Binder designs against a Thorarchaeota peptidase C45 domain protein

The target was a peptidase C45 hydrolase domain-containing protein from Candidatus Thorarchaeota. Its site was made mostly of loops, together with the N-terminus.

Target sequence: MSDGCTAGAKIIGNRYYLLKNRDLIWGGFRDSIVFEKEVFFVTGVDVSDGESCGASFGFNKFGLAGCNTTVLVTQDKAYDILLERILRETKTIDDAFQLVQNELERGNRYQWCNFVLASPLGVGAIEIGDGVAVIEKDPSIITRTNHHLILPTAEILRNASLAEREAGGPLVTSQSRRQEAAKLLAEATSFMDMTQLLSTHREGRGFNSICRHRAPNPRLEPYLGETVYSYITEVSGIDSGSLEFRIKVTAGNPCTSTYDEFLVDFNSPESKYNLLTHFP

Starting 71-residue minibinder: MNEKLEKIKMFFPDEMLKDFTDEEFEDLAKLVDLLEEDEDKGYEYFDELKKKYKDKPLVKYAIKVVFAYMN

Predicted structure:
């Protein structure tokens, strides 16, 4: 897949972090935000047609945060619609999983994806593919990129053509980025460590890098996508339930761009005005 | 001409491509040719193909990737 993502969640003491690099093949793509009484999110995009829909990265006032990664583009609905519903309708990772299972049981089908979720009680990943969903839960740490770890669909992706594997195609680069992200996230203890993780390069700035840069001549190389947005949310006060939400965001490669930082206060009209006016 | 389309196919798992028809591959090949030979006609054909395949997400995604690779 030309589009990519690196996502992670970690609980550290009385805080949790959710982080995502968003890699797209389009230059000039611009996100928008939704900020309502109970929910904040960056809008999603249906990877099959480029139209805005659902949510890509966000949280609700109850402390449930989530983002998505693409696994396989299919003829099914955009998974971004499900993430928006999770953020609007659920407060816990278990309830988010139940919502997903209910939709699949009703016969709805979605492009294959991962949801990376964080809450005061733990972190998790929901994998969705071929009408099936599974969940991994962990007390403190989760990473995903653009393949399934649990669903047997990864075997199909690993059996992609020999040329794809030898060229370092999407499965290989997804595995490489996830392994590096997991290593770095295990050691991370701060907002700064999260920004350093998302700015990481592996042997240059190419297709295998968490901070991915477009190839110098895309017509001569099959590598197309680059990191166009980077997001980090810190939610503090998870031990007391007096939650404070912060988001760092940059439009562009995080290694060469400045993150803007915002307090997201669901009770403050000034916070809403500031975000709607200045979010990049 | 077909050589460039074969390079673009490397971005897609075989599982994604298995249900493409000959017509769909021919349309993608024509898009590659036009974008290379006559950019204005290529852009017009890109818009035409998005309309033709508005209800086929996998084909629309492949059209998007071809367009991005050639530009």
């Amino acid at each position: 897949m030309s589009d990519g993502c690196t996502a992670g969640a970690k609980i550290i003491g009385n805080r949790y972090y959710l982080l995502k690099n968003r890699d797209l093949i389009w230059g000039g793509f611009r996100d928008s935000i939704v900020f309502e009484k109970e929910v904040f999110f960056v809008t999603g995009v249906d990877v099959s047609d480029g139209e805005s829909c659902g949510a890509s990265f966000g949280f609700n006032k109850f402390g449930l945060a989530g983002c998505n990664t693409t696994v396989l583009v299919t003829q099914d609905k955009a998974y971004d619609i499900l993430l928006e519903r999770i953020l609007r309708e659920t407060k816990t990772i278990d309830d988010a999983f139940q919502l997903v299972q209910n939709e699949l049981e009703r016969g709805n089908r979605y492009q294959w994806c991962n949801f990376v979720l964080a809450s005061p009680l733990g972190v998790g990943a929901i994998e969705i593919g071929d009408g099936v969903a599974v969940i991994e839960k962990d007390p403190s740490i989760i990473t995903r990129t653009n393949h399934h770890l649990i669903l047997p669909t990864a075997e199909i992706l690993r059996n992609a053509s020999l040329a794809e594997r030898e060229a370092g195609g999407p499965l290989v680069t997804s595995q490489s980025r996830r392994q590096e992200a997991a290593k770095l996230l295990a050691e991370a203890t701060s907002f700064m460590d999260m920004t350093q993780l998302l700015s990481t390069h592996r042997e240059g700035r190419g297709f295998n890098s968490i901070c991915r840069h477009r190839a110098p001549n895309p017509r001569l190389e099959p590598y197309l996508g680059e990191t166009v947005y980077s997001y980090i949310t810190e939610v503090s006060g998870i031990d007391s339930g007096s939650l404070e939400f912060r988001i760092k965001v940059t439009a562009g490669n995080p290694c060469t761009s400045t993150y803007d930082e915002f307090l997201v206060d669901f009770n403050s009209p000034e916070s809403k005005y500031n975000l709607l006016t200045h979010f990049p | 001409m077909n050589e460039k389309l074969e390079k673009i196919k490397m971005f897609f798992p075989d599982e994604m491509l298995k249900d493409f028809t000959d017509e769909e591959f021919e349309d993608l090949a024509k898009l590659v040719d036009l974008l290379e030979e006559d950019e204005d006609k290529g852009y017009e054909y890109f818009d035409e193909l998005k309309k033709k395949y508005k209800d086929k997400p996998l084909v629309k995604y492949a059209i998007k990737v071809v367009f991005a690779y050639m530009n």

The binder met the site through its first, second and fifth helices and the loop after helix 1. All structures and binding outcomes were computed, not measured.

Design 1. M10L+F11W+Y61D edited binder Met10, which grazed target Glu164 and Pro170, Phe11, which lay against target Pro222 to Leu224, and Tyr61, which touched target Met1, Val47, Ser48 and Val73. Predicted binding dropped. No reliable pose emerged, and the edits could not be judged separately.

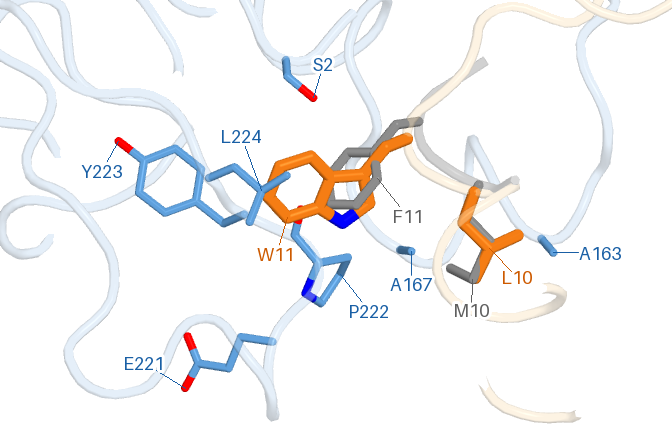
F11W and M10L laid onto the earlier pose near target Pro222, Tyr223 and Leu224, with old side chains gray, new ones orange and target residues blue. These views use one predicted model apiece and draw its polar contacts as dashes; a bond that most other predictions lack is treated as absent in the text.

Design 2. F12L replaced a binder loop residue that only brushed target Glu164. Modelled affinity was about maintained, and the starting design stayed. Leu12 found no steady partner, suggesting that the ring had contributed little.

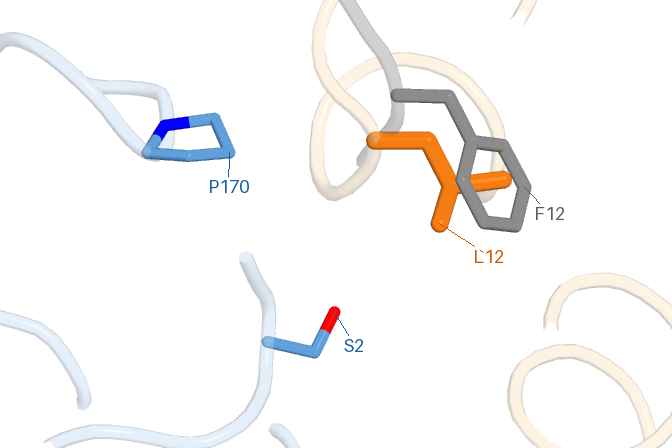
F12L with target Ser2 and Pro170.

Design 3. F11Y+K60Q+Y61H revisited binder Phe11 and Tyr61, at the target's Pro222 and Val47 patches, and replaced Lys60, which formed a salt bridge with target Asp49. The predictions suggested a less potent binder. Its placement was uncertain, so losing the charge pair or the larger ring at 61 remained only possible causes.

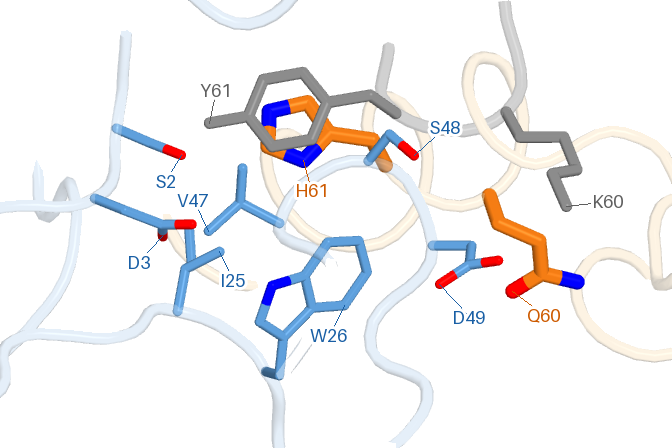
Y61H and K60Q near target Val47, Ser48 and Asp49.

Design 4. F11N+P13Y+K64R changed binder Phe11 on target Pro222 to Leu224, Pro13 on target Met1, Leu72 and Leu157, and Lys64 on target Ile25 and Trp26. The short version: likely far better binding, and all the edits were carried forward. Asn11 hydrogen-bonded to target Ser2 and the backbones of Met1, Pro222 and Leu224. Tyr13 kept proline's partners, reached target Glu164, Pro170 and Leu171, and bonded to the Leu171 backbone. Arg64 lay on target Trp26 and bonded to the Asp49 backbone. Each plausibly satisfied exposed loop backbone, though their shares were unresolved.

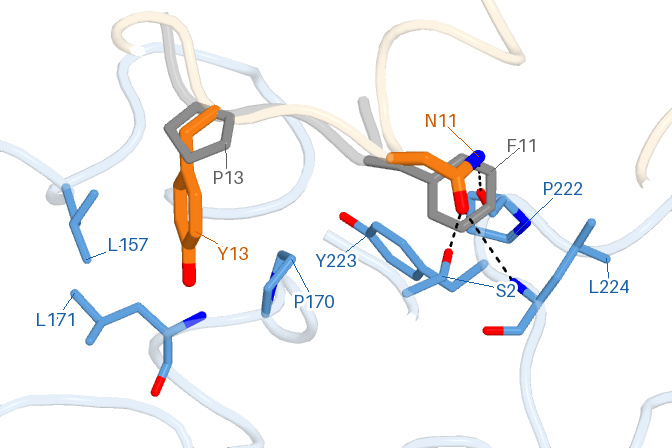
P13Y and F11N among target Ser2, Pro170, Leu171 and Pro222 to Leu224.

Design 5. Y13R+L58V+Y61E replaced binder Tyr13 beside target Leu171, Leu58 on target Val73 and Gln75, and Tyr61 on target Val47, Ser48 and Val73. In the model, the set seemed to hurt binding badly. There was no dependable pose. Putting charges against largely nonpolar patches may have been costly.

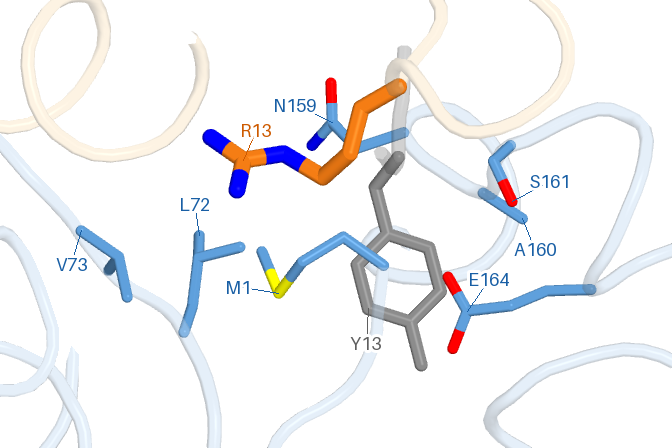
Y13R near target Met1, Leu72 and Glu164.

Design 6. A68P altered a binder helix 5 residue that lightly touched target Ile25 and Leu224. Computed binding fell sharply. Pro68 held no steady contact, and binder Asn11 lost its bond to the target Pro222 backbone. Proline lacks an amide hydrogen and may have distorted the helix.

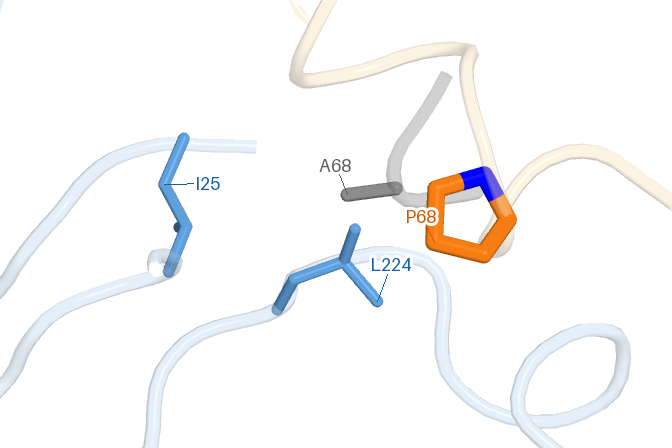
A68P beside target Ile25 and Leu224.

Design 7. L58H replaced the binder leucine that rested on target Val73 and Gln75 and bonded to Gln75 through its backbone. Against the best design so far, predicted affinity decreased greatly. The binder could not be placed reliably. A polar ring was perhaps a poor substitute for an aliphatic chain beside valine.

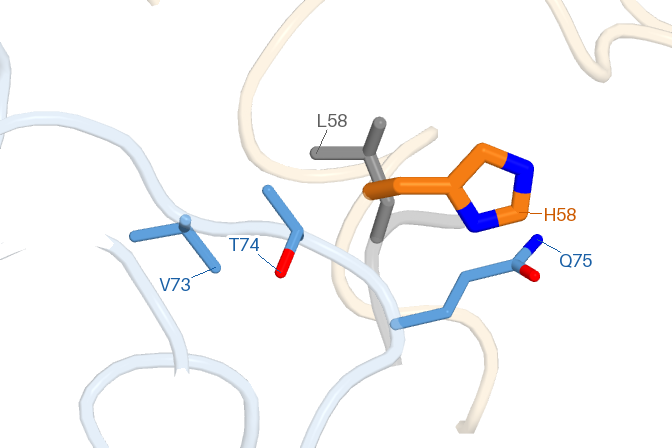
L58H with target Val73, Thr74 and Gln75.

Design 8. N11S+Y13F+M16Y changed binder Asn11, bonded to the target's N-terminus and Pro222 loop, Tyr13, bonded to target Leu171, and Met16, on target Met1, Leu72 and Val73. The model indicated a far less potent binder. Tyr16 added a bond to the target Val73 backbone, but Ser11 merely touched Pro222, and Phe13 had no hydroxyl for Leu171. The missing bonds probably outweighed the new one.

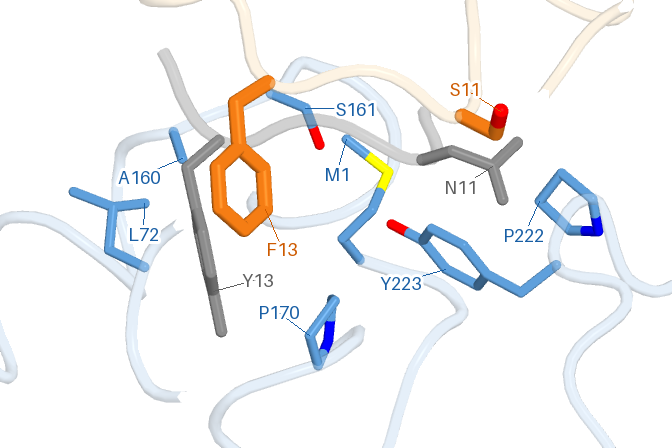
Y13F and N11S near target Leu72, Pro170 and Pro222.

Design 9. K7A+K60R+Y69F edited binder Lys7, which skimmed target Arg219, Lys60, paired with target Asp49, and Tyr69, bonded to the target Arg219 and Glu221 backbones. In short, worse binding was expected. The binder shifted: Ala7 had no steady contact, Arg60 only grazed target Trp26, and Phe69 moved to target Gly169 and Pro170. Losing polar anchors may have let it slide.

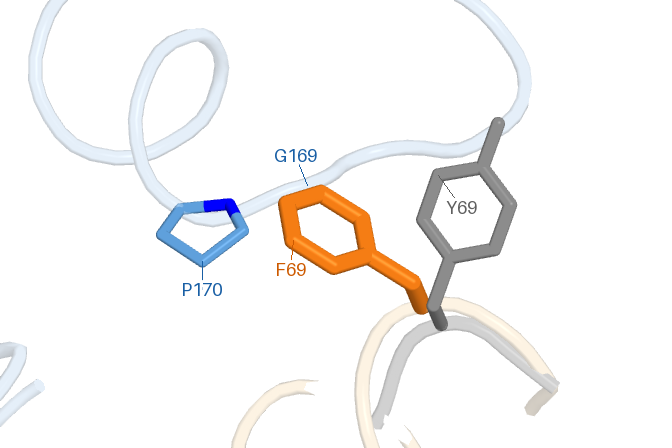
Y69F near target Gly169 and Pro170, with the old binder laid onto the new pose.

Design 10. M10Y+Y13W+M70Q replaced binder Met10 on target Pro222 and Tyr223, Tyr13 between target Leu72 and Leu171, and Met70, whose backbone bonded to target Arg219. The combination appeared very harmful to modelled binding. No trustworthy pose resulted. Crowding at 10 and 13 was plausible but unconfirmed.

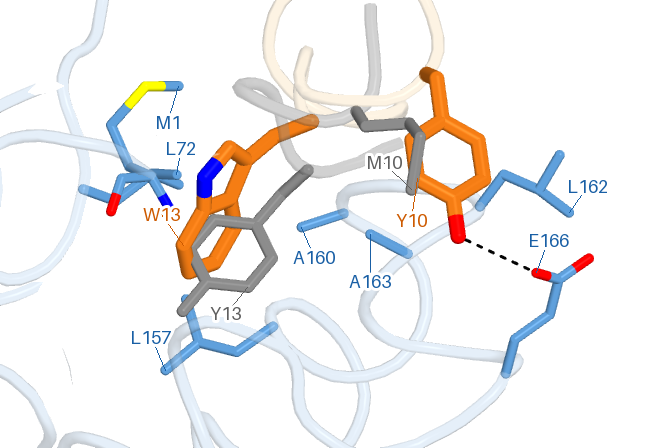
Y13W and M10Y near target Leu72, Leu157 and Ala163.

Design 11. K54D+R64M changed binder Lys54, which had no steady contact, and Arg64, which touched target Trp26 and Asp49. Predicted binding dropped. Asp54 stayed unengaged, while Met64 kept Trp26 but could not bond to the Asp49 backbone. That loss may explain the accompanying shift, in which binder Asn11 lost its bond to target Ser2.

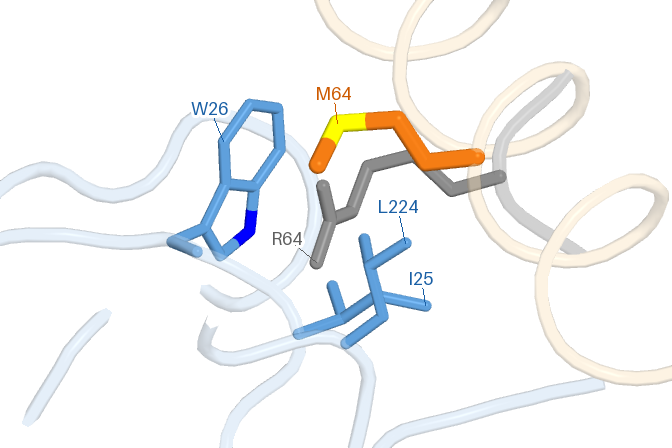
R64M near target Ile25 and Trp26, with the old binder laid onto the new pose.

Design 12. L58F put an aromatic ring where binder Leu58 met target Val73 and Gln75. Computed affinity decreased steeply. Phe58 touched target Val73 to Gln75, but the backbone bond to Gln75 vanished and the binder moved. With design 7, this suggested that rings fitted poorly here even when nonpolar.

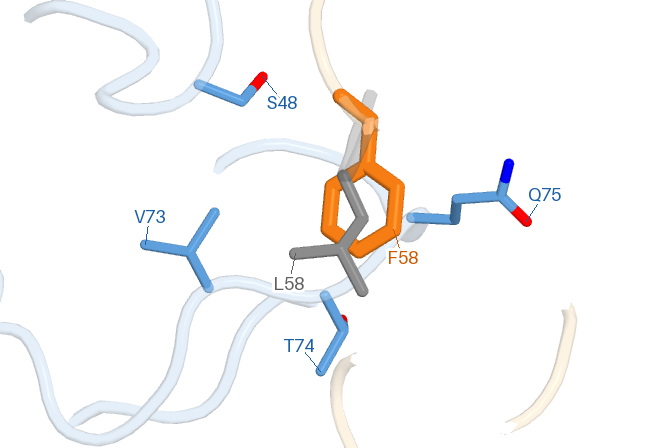
L58F against target Val73, Thr74 and Gln75.

Design 13. M10A shortened the binder side chain lying on target Pro222 and Tyr223. It was predicted to make the binder far more potent, and was kept. Ala10 retained both partners, touched target Glu164 and bonded through its backbone to Asn159. Binder Phe12 and Asp14 gained backbone-to-backbone bonds with target Ala160 and Arg158, respectively. Removing bulk apparently let the two main chains approach and pair.

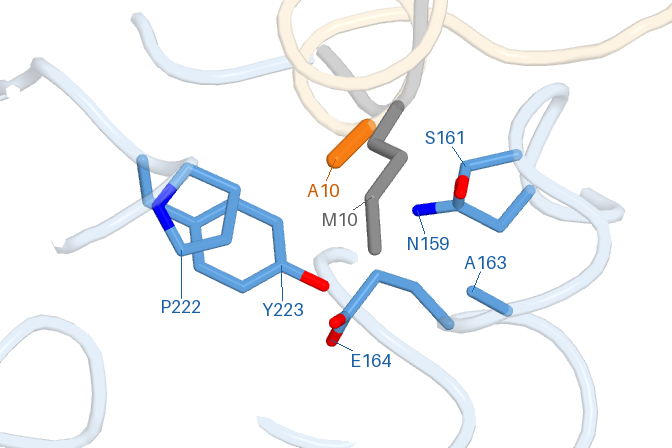
M10A among target Asn159, Glu164, Pro222 and Tyr223.

Design 14. E36D+P57I changed binder Glu36 in helix 3, which had no steady partner, and Pro57 in helix 5, which touched target Gln75. The computed verdict was better binding, and both edits joined the best design so far. Asp36 formed a salt bridge with target Arg219. Ile57 touched target Ser48 and Gln75 and bonded to Gln75 through its backbone, perhaps using the amide hydrogen that proline lacked. Binder Tyr61 also gained a bond to target Asp3. Either edit could have driven the gain.

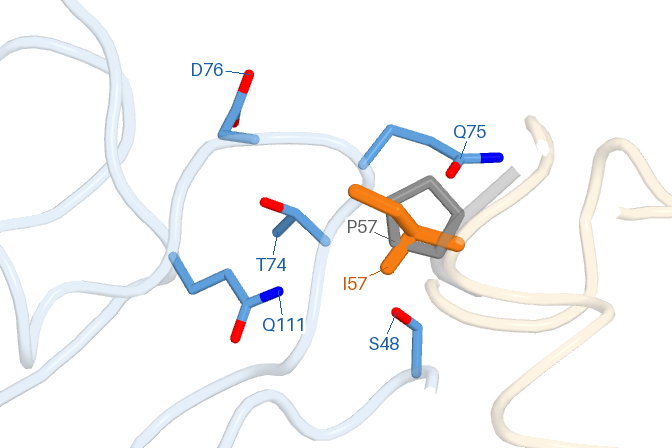
P57I near target Ser48, Thr74 and Gln75.

Design 15. N11F+R64K restored the starting residues in place of binder Asn11, bonded to target Ser2, Pro222 and Leu224, and Arg64, on target Trp26 and Asp49. The pair seemed to hurt predicted binding severely. Phe11 covered target Phe207 and Pro222 to Leu224 without asparagine's side-chain bonds, and Lys64 kept only Trp26. Packing apparently could not replace those polar links.

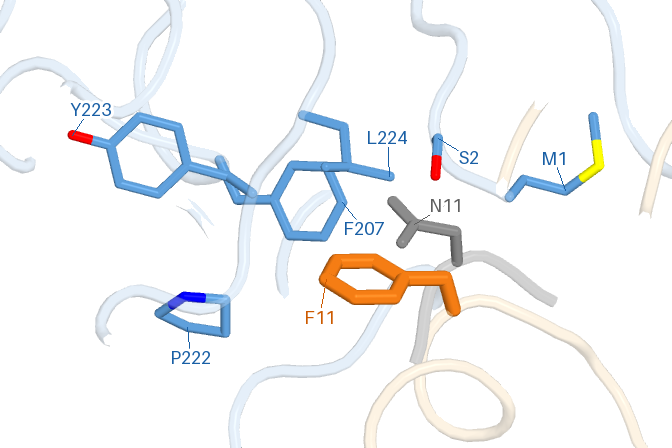
N11F among target Ser2, Phe207 and Pro222 to Leu224.

Design 16. Y13M replaced the binder tyrosine that touched target Met1, Leu72, Leu157, Arg158 and Pro170 and bonded to the Leu171 backbone. Modelled binding dropped heavily. Met13 touched target Leu72, Leu157 and Leu171 but made no hydrogen bond, and binder Ala10 lost its bond to Asn159. Tyrosine's ring and hydroxyl probably steadied the neighbouring contacts too.

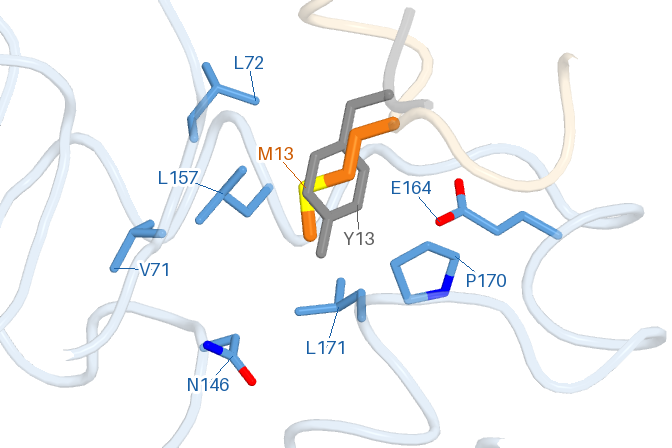
Y13M near target Leu72, Leu157, Pro170 and Leu171.

The best overall was design 14, carrying M10A+F11N+P13Y+E36D+P57I+K64R. It was predicted to bind far better than the start, with a confidently modelled interface.

Final sequence: MNEKLEKIKANFYDEMLKDFTDEEFEDLAKLVDLLDEDEDKGYEYFDELKKKYKDKILVKYAIRVVFAYMN

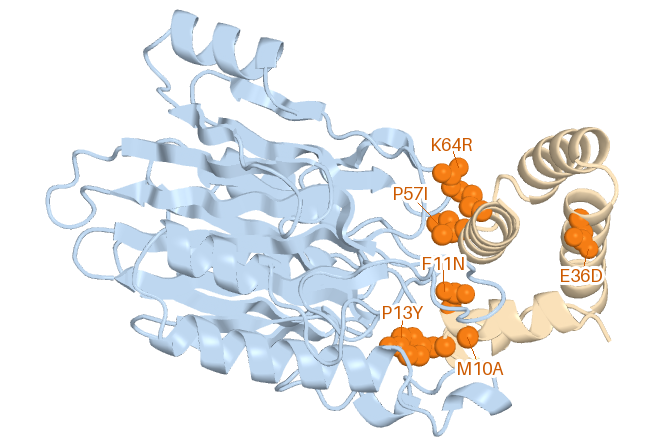
The final complex, with the target pale blue, the binder pale orange and side chains that differ from the start as orange spheres.

The predictions favored a binder that hydrogen-bonded to this target's exposed loop backbone. Binder positions 10 to 14 formed the core: small alanine at 10 to allow pairing with target Arg158 to Ala160, asparagine at 11 to link target Ser2 with the Pro222 loop, and tyrosine at 13 to cover target Leu72 and Pro170 while bonding to Leu171. Position 12 tolerated leucine before that pairing formed.

On helix 5, they favored leucine at 58 beside target Val73, tyrosine at 61 by target Val47 and Asp3, and arginine at 64 across target Trp26 and Asp49. Isoleucine at 57 and, on helix 3, aspartate at 36 facing target Arg219 were supported only as a pair. The evidence for 11, 61 and 64 also came only from combined edits. The clearest things to avoid were a long side chain at 10, losing tyrosine at 13, rings at 58 and proline at 68.